Reading an antibody interface with a LexA repressor DNA-binding domain-containing protein

Target: MNALDVTLEKITSYFRIHGIYPTVEWLVRNMALKRKTIIDRLKQLKQAGSITLANKFEIIGVASKKPWLCMPIVGVAA

Starting antibody Fv: VH: EVQLVQSGAEVKKPGESLKISCKGSGYTNNNYFIGWVRQMPGKGLEWMGIIYFAESNKRYSPSFQGQVTISADKSISTAYLQWSSLKASDTAMYYCARTQEFGPWLQFWGQGTLVTVSS VL: DIVMTQSPDSLAVSLGERATINCKSSQSLREEGIPINDLAWYQQKPGQPPKLLIYWATRRASGVPDRFSGSGSGTDFTLTISSLQAEDVAVYYCQQYQQYPFTFGQGTKVEIK

Structure prediction before any mutation:
């Protein structure tokens, strides 16, 4: 997987578990990357049509060919 | 089944270099962290740092930054912890551990590598 | 760095009785926007590597007996063993993963009284 695919997987996995999208700070921590790198990737994902961003790089949507992968998961999978 | 197998115990002298390994099996992707944890004799657990296998990004505890190097060889699912010049105070048990895919807690643990550094 | 402080340092409990271990963080471990806390509990039996018991402060890891439960929020957390078994003799550690470095508490040794 390339860097954008890895980042998108983190975003979609978080949403499946928590029902909301992760913050930039969460991605920084959970990918061990610099904030600038995360922001640059979010811009690229937006430009590719993979995500929707609000002000200050808040993730508010993800586009998926498999919409059920973006549904929240109640509880934790074993 | 996920397994982490660490290299064998080491007896070294101060000033010598050392590279210990942590080989993983039972999983097929690199979307996880390997963390290193030190336990000095009779003491508690100390978080040393982590490496994200998907991209080889790493973070160190400030206490270990510049003291050790964490690295990985993704082709053989192996993480490494290495010292360029060992000190007696490096005598400890060193654990590697793997995270779950959805969080940074340490789910799977290696058996540990005992490193003894004495004159 | 977030400092994790456990109490007590050691604890002796009779078989079948409740053991309670406390963990306090120097900063909140609550995630922004969701009701979870970035805290894990580990068990280390003599001569063994640590084993994950609890994550997100309250969720049992796979294969962990239901006598182990985690509770708390913010800065104050508790691990409870509802009915202590002989195999529960171990040192227990909390760990925060809210921010780097992901620090451990100093450990709590649990023994049979």
């Amino acid at each position: 997987m390339n860097a954008l695919d890895v980042t998108l997987e983190k975003i979609t996995s978080y949403f499946r578990i928590h029902g909301i999208y992760p913050t930039v700070e969460w991605l920084v921590r959970n990918m061990a990357l610099k904030r600038k790198t995360i922001i640059d990737r979010l811009k690229q994902l937006k430009q590719a049509g993979s995500i929707t961003l609000a002000n200050k790089f808040e993730i508010i949507g993800v586009a998926s060919k498999k919409p059920w992968l973006c549904m929240p998961i109640v509880g934790v999978a074993a | 089944e996920v397994q982490l197998v660490q290299s064998g115990a080491e007896v070294k002298k101060p000033g010598e270099s050392l590279k210990i390994s942590c080989k993983g099996s039972g999983y097929t992707n690199n979307n996880y962290f390997i963390g290193w944890v030190r336990q000095m004799p009779g003491k508690g657990l100390e978080w040393m740092g982590i490496i994200y296998f998907a991209e080889s990004n790493k973070r160190y505890s400030p206490s270990f930054q510049g003291q050790v190097t964490i690295s990985a060889d993704k082709s053989i699912s192996t993480a490494y912890l290495q010292w360029s010049s060992l000190k007696a105070s490096d005598t400890a048990m060193y654990y590697c551990a793997r995270t779950q895919e959805f969080g940074p807690w340490l789910q799977f643990w290696g058996q540990g590598t005992l490193v003894t550094v004495s004159s | 760095d977030i400092v994790m402080t456990q109490s007590p340092d050691s604890l002796a409990v009779s078989l079948g009785e409740r053991a309670t271990i406390n963990c306090k963080s120097s900063q909140s471990l609550r995630e922004e926007g969701i009701p979870i806390n970035d805290l894990a509990w580990y068990q280390q039996k003599p001569g063994q590597p640590p084993k994950l018991l609890i994550y997100w402060a309250t969720r049992r890891a796979s294969g962990v007996p239901d006598r182990f439960s985690g509770s708390g929020s913010g800065t104050d957390f508790t691990l409870t063993i509802s009915s202590l078994q002989a195999e529960d003799v171990a040192v227990y550690y909390c760990q925060q993963y809210q921010q780097y470095p992901f620090t451990f508490g100093q450990g709590t040794k649990v023994e049979i009284k």

The site is largely helical. The heavy chain meets target V6, K10, I17, N30 to L33 and R41, while the light chain meets I17, H18, I20 and R29. Numbering is sequential along each chain. All structures and effects on binding here come from computation, not experiment. Each design is made from and compared with the reference, the best design so far.

1. Q: Light-chain Q98 hydrogen-bonds to target R29 through both backbone and side chain. What does Q98H do? A: It is predicted to improve binding, and H98 joins the reference. Only the backbone bond remains, so the contacts do not explain the gain.

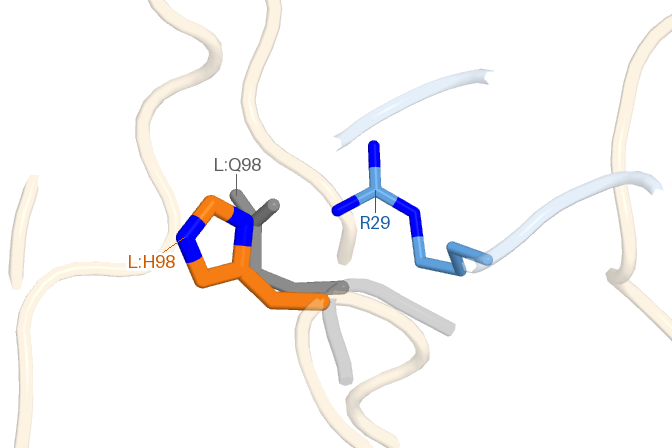
Light-chain Q98H beside target R29, with old side chains gray, new ones orange and target residues blue. Each close-up shows one of several predicted models, with close polar atoms joined by dashes; only those that persist from model to model count as bonds in the text.

2. Q: Heavy-chain N31 grazes target E9 and K10, and heavy-chain G103 grazes N30. How does N31F+G103R fare? A: It is a far poorer predicted binder, with no reliable pose. Arginine may crowd a spot that held only glycine, but neither mutation is isolated.

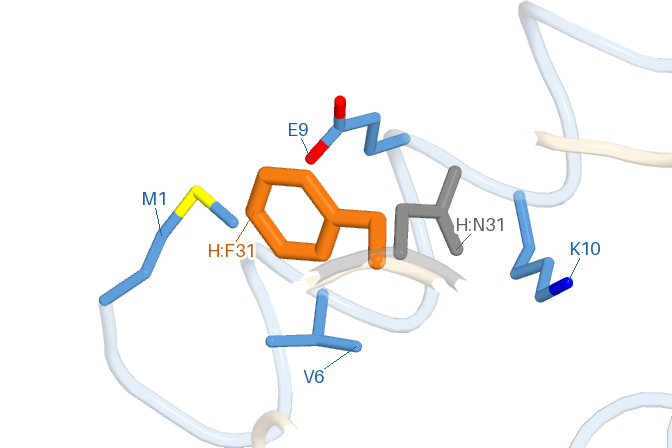
Heavy-chain N31F, overlaid on the earlier pose, near target M1, V6, E9 and K10.

3. Q: Heavy-chain F33 rests on target N30, M31 and A32, heavy-chain Y52 on V6, K10 and M31, and light-chain I34 on H18 and I20. What about F33W+Y52F+I34V? A: It underperforms badly in silico and finds no convincing placement. Each swap is conservative, yet a larger ring, a lost hydroxyl and a shorter side chain may together spoil the fit.

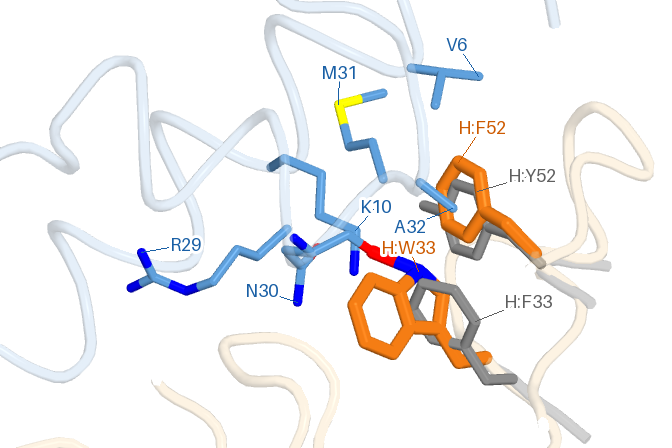
Heavy-chain F33W+Y52F near target V6, K10 and R29 to A32.

4. Q: Heavy-chain Y52 lies against target V6, K10 and M31, and heavy-chain F102 against I17. What follows from Y52D+F102Y? A: The pair is predicted to destabilize the complex greatly, leaving the pose uncertain. Both add polarity at packing contacts, though their separate effects are unknown.

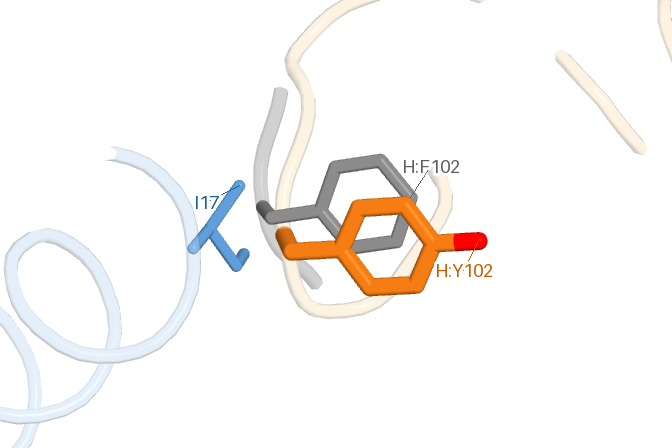
Heavy-chain F102Y, overlaid on the earlier pose, beside target I17.

5. Q: Light-chain I34 touches target H18 and I20, and light-chain H98 makes a backbone bond to R29. How does I34L+H98Q compare? A: It is a poorer predicted binder. L34 keeps the same partners and Q98 regains its side-chain bond. Undoing design 1 could explain the loss, so leucine's effect is unclear.

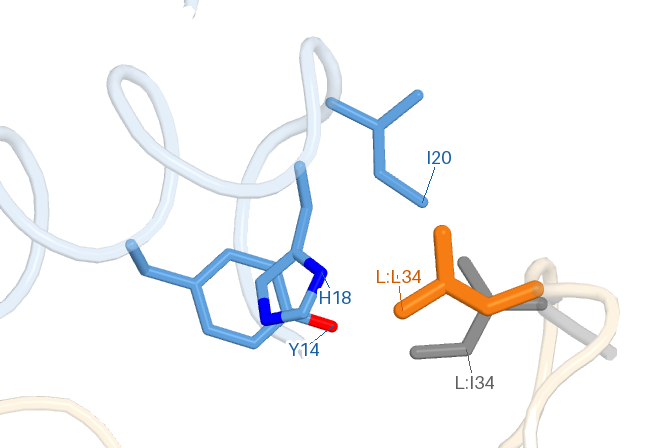
Light-chain I34L near target Y14, H18 and I20.

6. Q: Heavy-chain N31 brushes target E9 and K10, while the backbone of heavy-chain E101 hydrogen-bonds to K10. What does N31F+E101P do? A: Predicted binding is about unchanged, and the reference stays. F31 packs against target M1, V6 and E9, and P101 keeps the backbone bond. A gain and a loss may be cancelling.

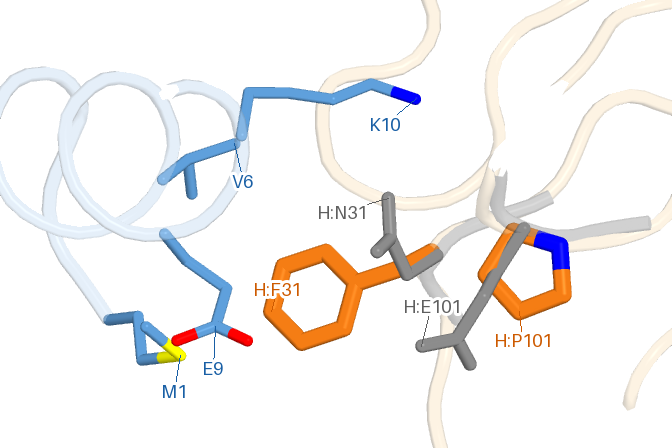
Heavy-chain N31F+E101P near target M1, V6, E9 and K10.

7. Q: What happens with heavy-chain E101P alone, at that backbone contact with target K10? A: It is predicted to impair binding. The bond survives, so the cost may lie in a stiffer loop or the missing carboxylate. Comparison with design 6 suggests that N31F offsets it, probably by covering the nonpolar M1 and V6.

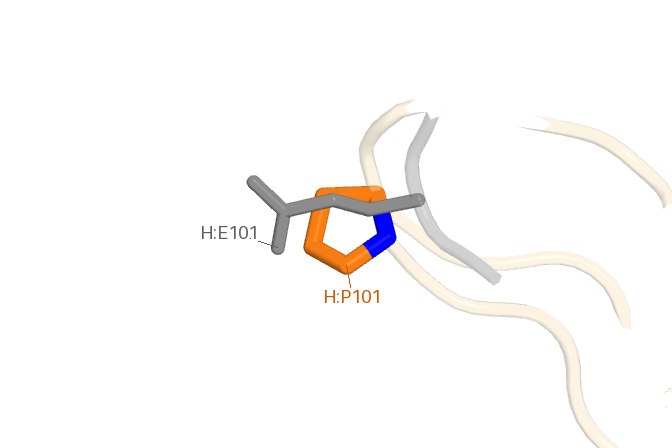
Heavy-chain E101P, with no target residue near enough to draw.

8. Q: Heavy-chain F33 covers target N30 to A32, and heavy-chain E101 bonds to K10. What about F33L+E101P? A: It is predicted to impair binding severely, and no dependable pose emerges. Proline alone costs less, which implicates F33L. Leucine probably cannot replace the flat ring on this stretch.

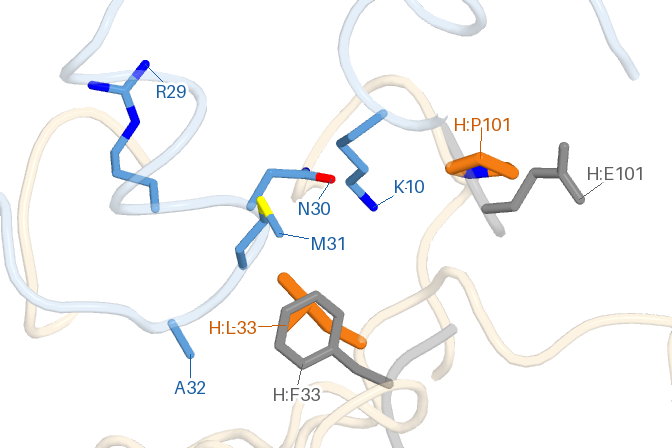
Heavy-chain F33L+E101P near target K10 and R29 to A32.

9. Q: Light-chain D38 forms a salt bridge with target R29, while light-chain Y100 lies against R29 and bonds to its backbone. How does D38L+Y100R fare? A: It falls far behind as a predicted binder, without a trustworthy pose. Removing an acid and placing a positive charge beside R29 plausibly repels that arginine.

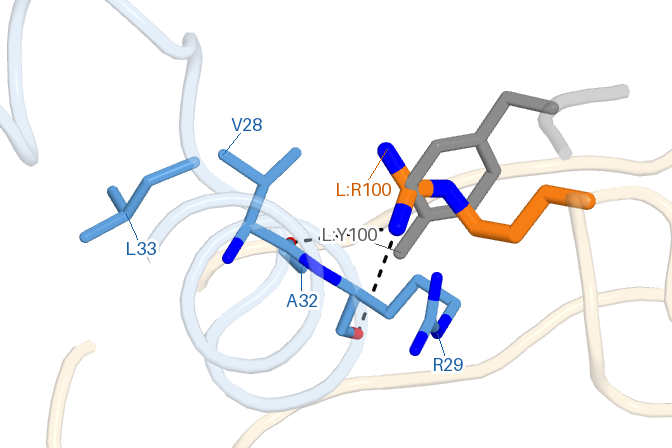
Light-chain Y100R near target V28, R29, A32 and L33.

10. Q: Heavy-chain Y52 contacts target V6, K10 and M31, heavy-chain E55 pairs with R41, and light-chain E32 touches T23. What comes of Y52R+E55D+E32V? A: The set is predicted to destabilize the complex sharply, and its placement is unresolved. Arginine may repel K10, and the shorter aspartate may fall short of R41, but the causes cannot be separated.

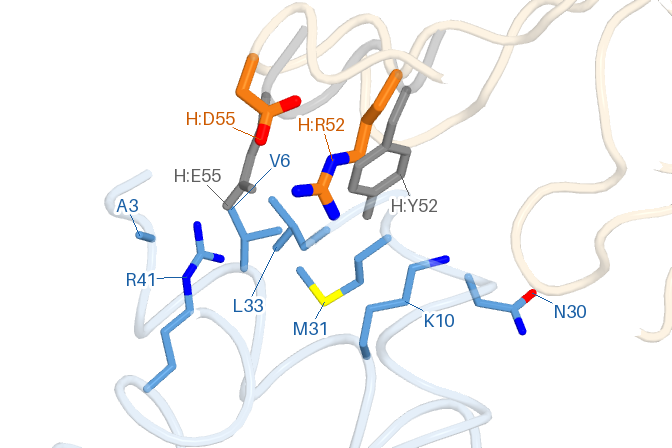
Heavy-chain Y52R+E55D, overlaid on the earlier pose, near target V6, K10, M31 and R41.

11. Q: Neither heavy-chain L106 nor light-chain A57 touches the target consistently. What does L106F+A57G do? A: It outperforms in silico, and both mutations enter the reference. Neither new residue makes steady contact, so any effect is presumably indirect, perhaps through loop positioning.

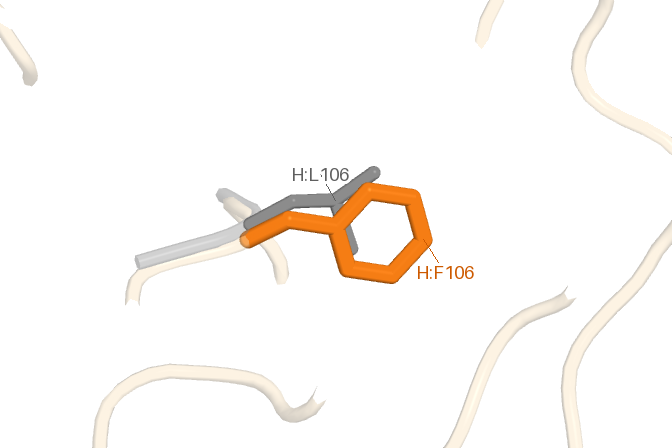
Heavy-chain L106F, with no target residue near enough to draw.

12. Q: Heavy-chain N31 grazes target K10, heavy-chain F102 rests on I17, and light-chain D38 pairs with R29. How does N31F+F102Y+D38N compare? A: It is a better predicted binder and becomes the reference. F31 again covers target M1, V6 and E9, Y102 stays on I17, and N38 only skims R29. Designs 6 and 7 point to F31 as a likely contributor. The D38 salt bridge appears dispensable here.

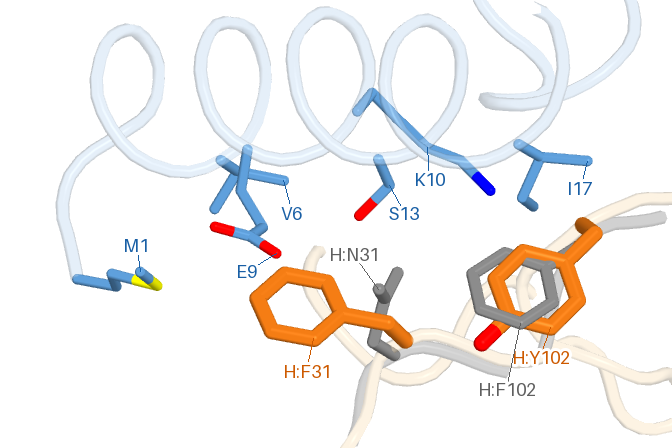
Heavy-chain N31F+F102Y near target M1, V6, E9, K10, S13 and I17.

13. Q: Heavy-chain E101 bonds to target K10 and S13 but sits near the like-charged E9. Heavy-chain P104 brushes R29 and N30, and light-chain E31 pairs with R29. What about E101S+P104S+E31N? A: It underperforms heavily in silico, with no settled pose. With D38 already gone, losing E31 may leave R29 without a countercharge. The serines could also loosen the heavy-chain loop.

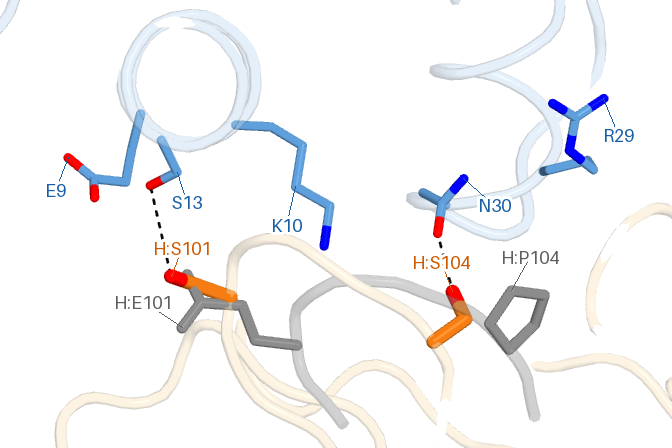
Heavy-chain E101S+P104S near target E9, K10, S13, R29 and N30.

14. Q: Heavy-chain Q100 has no lasting target contact. What does Q100K do? A: It performs about the same in silico and is not kept. Lysine also makes no lasting contact, which may be why the added charge matters little.

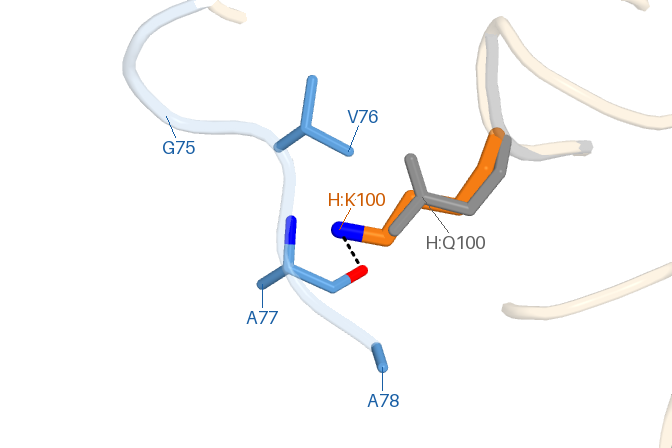
Heavy-chain Q100K, with the old binder overlaid on the new pose, near target G75 to A78.

15. Q: Heavy-chain E101 bonds to target K10 and S13, light-chain E31 pairs with R29, and light-chain E32 touches T23 near the acidic E25. How does E101D+E31Y+E32R fare? A: It is predicted to impair binding drastically, and the pose is unreliable. Arginine might suit E25, but the salt-bridge partner of R29 is removed. That loss, shared with design 13, is a suspect, though never isolated.

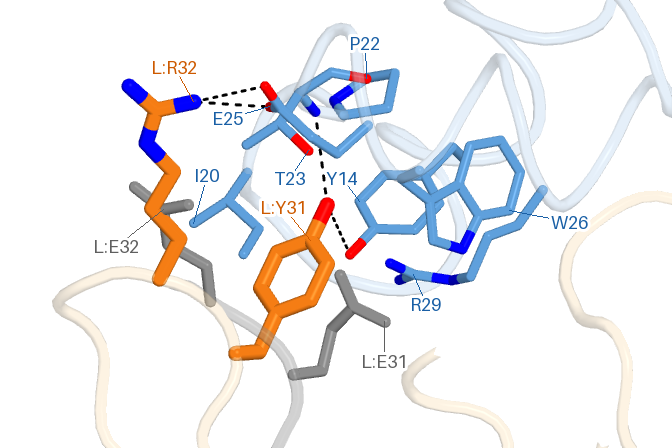
Light-chain E31Y+E32R near target T23, E25, W26 and R29.

16. Q: Heavy-chain F31 covers target M1, V6 and E9, heavy-chain E101 bonds to K10 and S13, and light-chain N38 skims R29. What follows from F31Q+E101W+N38E? A: It is a much poorer predicted binder, despite new contacts. W101 packs against target S13, I17 and I73, E38 forms a salt bridge with R29, and heavy-chain Y102 reaches V76. However, Q31 retains only E9, and the hydrogen bond to S13 disappears. Those losses may outweigh the additions.

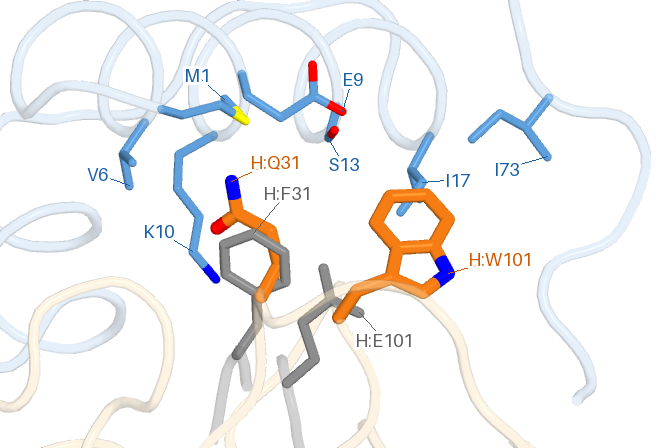
Heavy-chain F31Q+E101W near target M1, V6, E9, K10, S13, I17 and I73.

17. Q: Heavy-chain Y52 lies against target K10 and M31, and heavy-chain P104 brushes R29 and N30. What does Y52D+P104L do? A: It is predicted to stabilize the complex and becomes the reference. D52 only grazes M31, while L104 packs against R29 and N30. Heavy-chain Y102 leaves I17 and hydrogen-bonds to E9, and heavy-chain E101 loses both its K10 bond and its unfavorable closeness to E9. Leucine's packing and this rearrangement may explain the gain. Y52D and F102Y fared badly together in design 4, so their effect seems to depend on the surrounding residues.

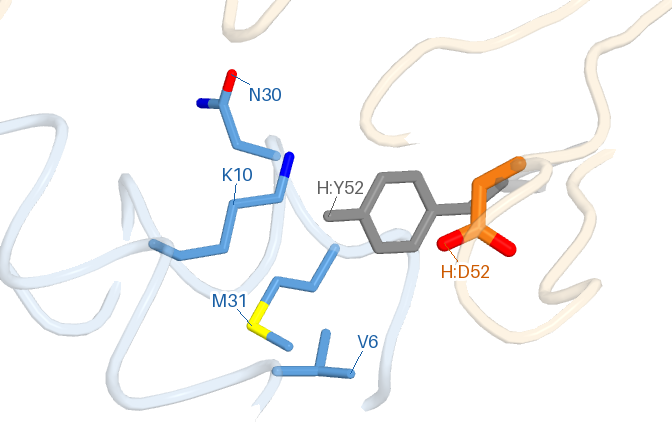
Heavy-chain Y52D near target V6, K10, N30 and M31.

Design 17 is the best overall and a far better predicted binder than the start, with a confidently modelled interface. It carries heavy-chain N31F+Y52D+F102Y+P104L+L106F and light-chain D38N+A57G+Q98H.

Final Fv: VH: EVQLVQSGAEVKKPGESLKISCKGSGYTNNFYFIGWVRQMPGKGLEWMGIIDFAESNKRYSPSFQGQVTISADKSISTAYLQWSSLKASDTAMYYCARTQEYGLWFQFWGQGTLVTVSS VL: DIVMTQSPDSLAVSLGERATINCKSSQSLREEGIPINNLAWYQQKPGQPPKLLIYWGTRRASGVPDRFSGSGSGTDFTLTISSLQAEDVAVYYCQQYHQYPFTFGQGTKVEIK

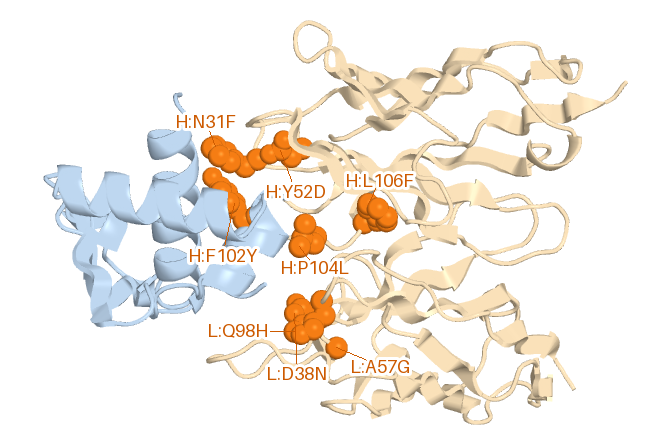
The final complex, with the target pale blue, the binder pale orange and side chains that differ from the start as orange spheres.

Around target R29, the predictions favor an acid at light-chain 31, aromatic rings at light-chain 100 and 102, histidine over glutamine at light-chain 98, and leucine at heavy-chain 104. They favor phenylalanine at heavy-chain 31 over target M1 and V6, and at heavy-chain 33 over N30 to A32. The best design also has heavy-chain Y102 bonding to target E9, heavy-chain E55 pairing with R41, and heavy-chain N57 and R59 bonding to the backbone of M31 and L33. Light-chain I34 and W56 supply nonpolar packing around target I17, H18 and I20.

The predictions disfavor proline at heavy-chain 101. Less certainly, since these mutations come in groups, they disfavor replacing heavy-chain F33 or light-chain E31, and adding arginine near target K10, R29 or N30. An extra hydrogen bond or salt bridge does not by itself make a better predicted binder.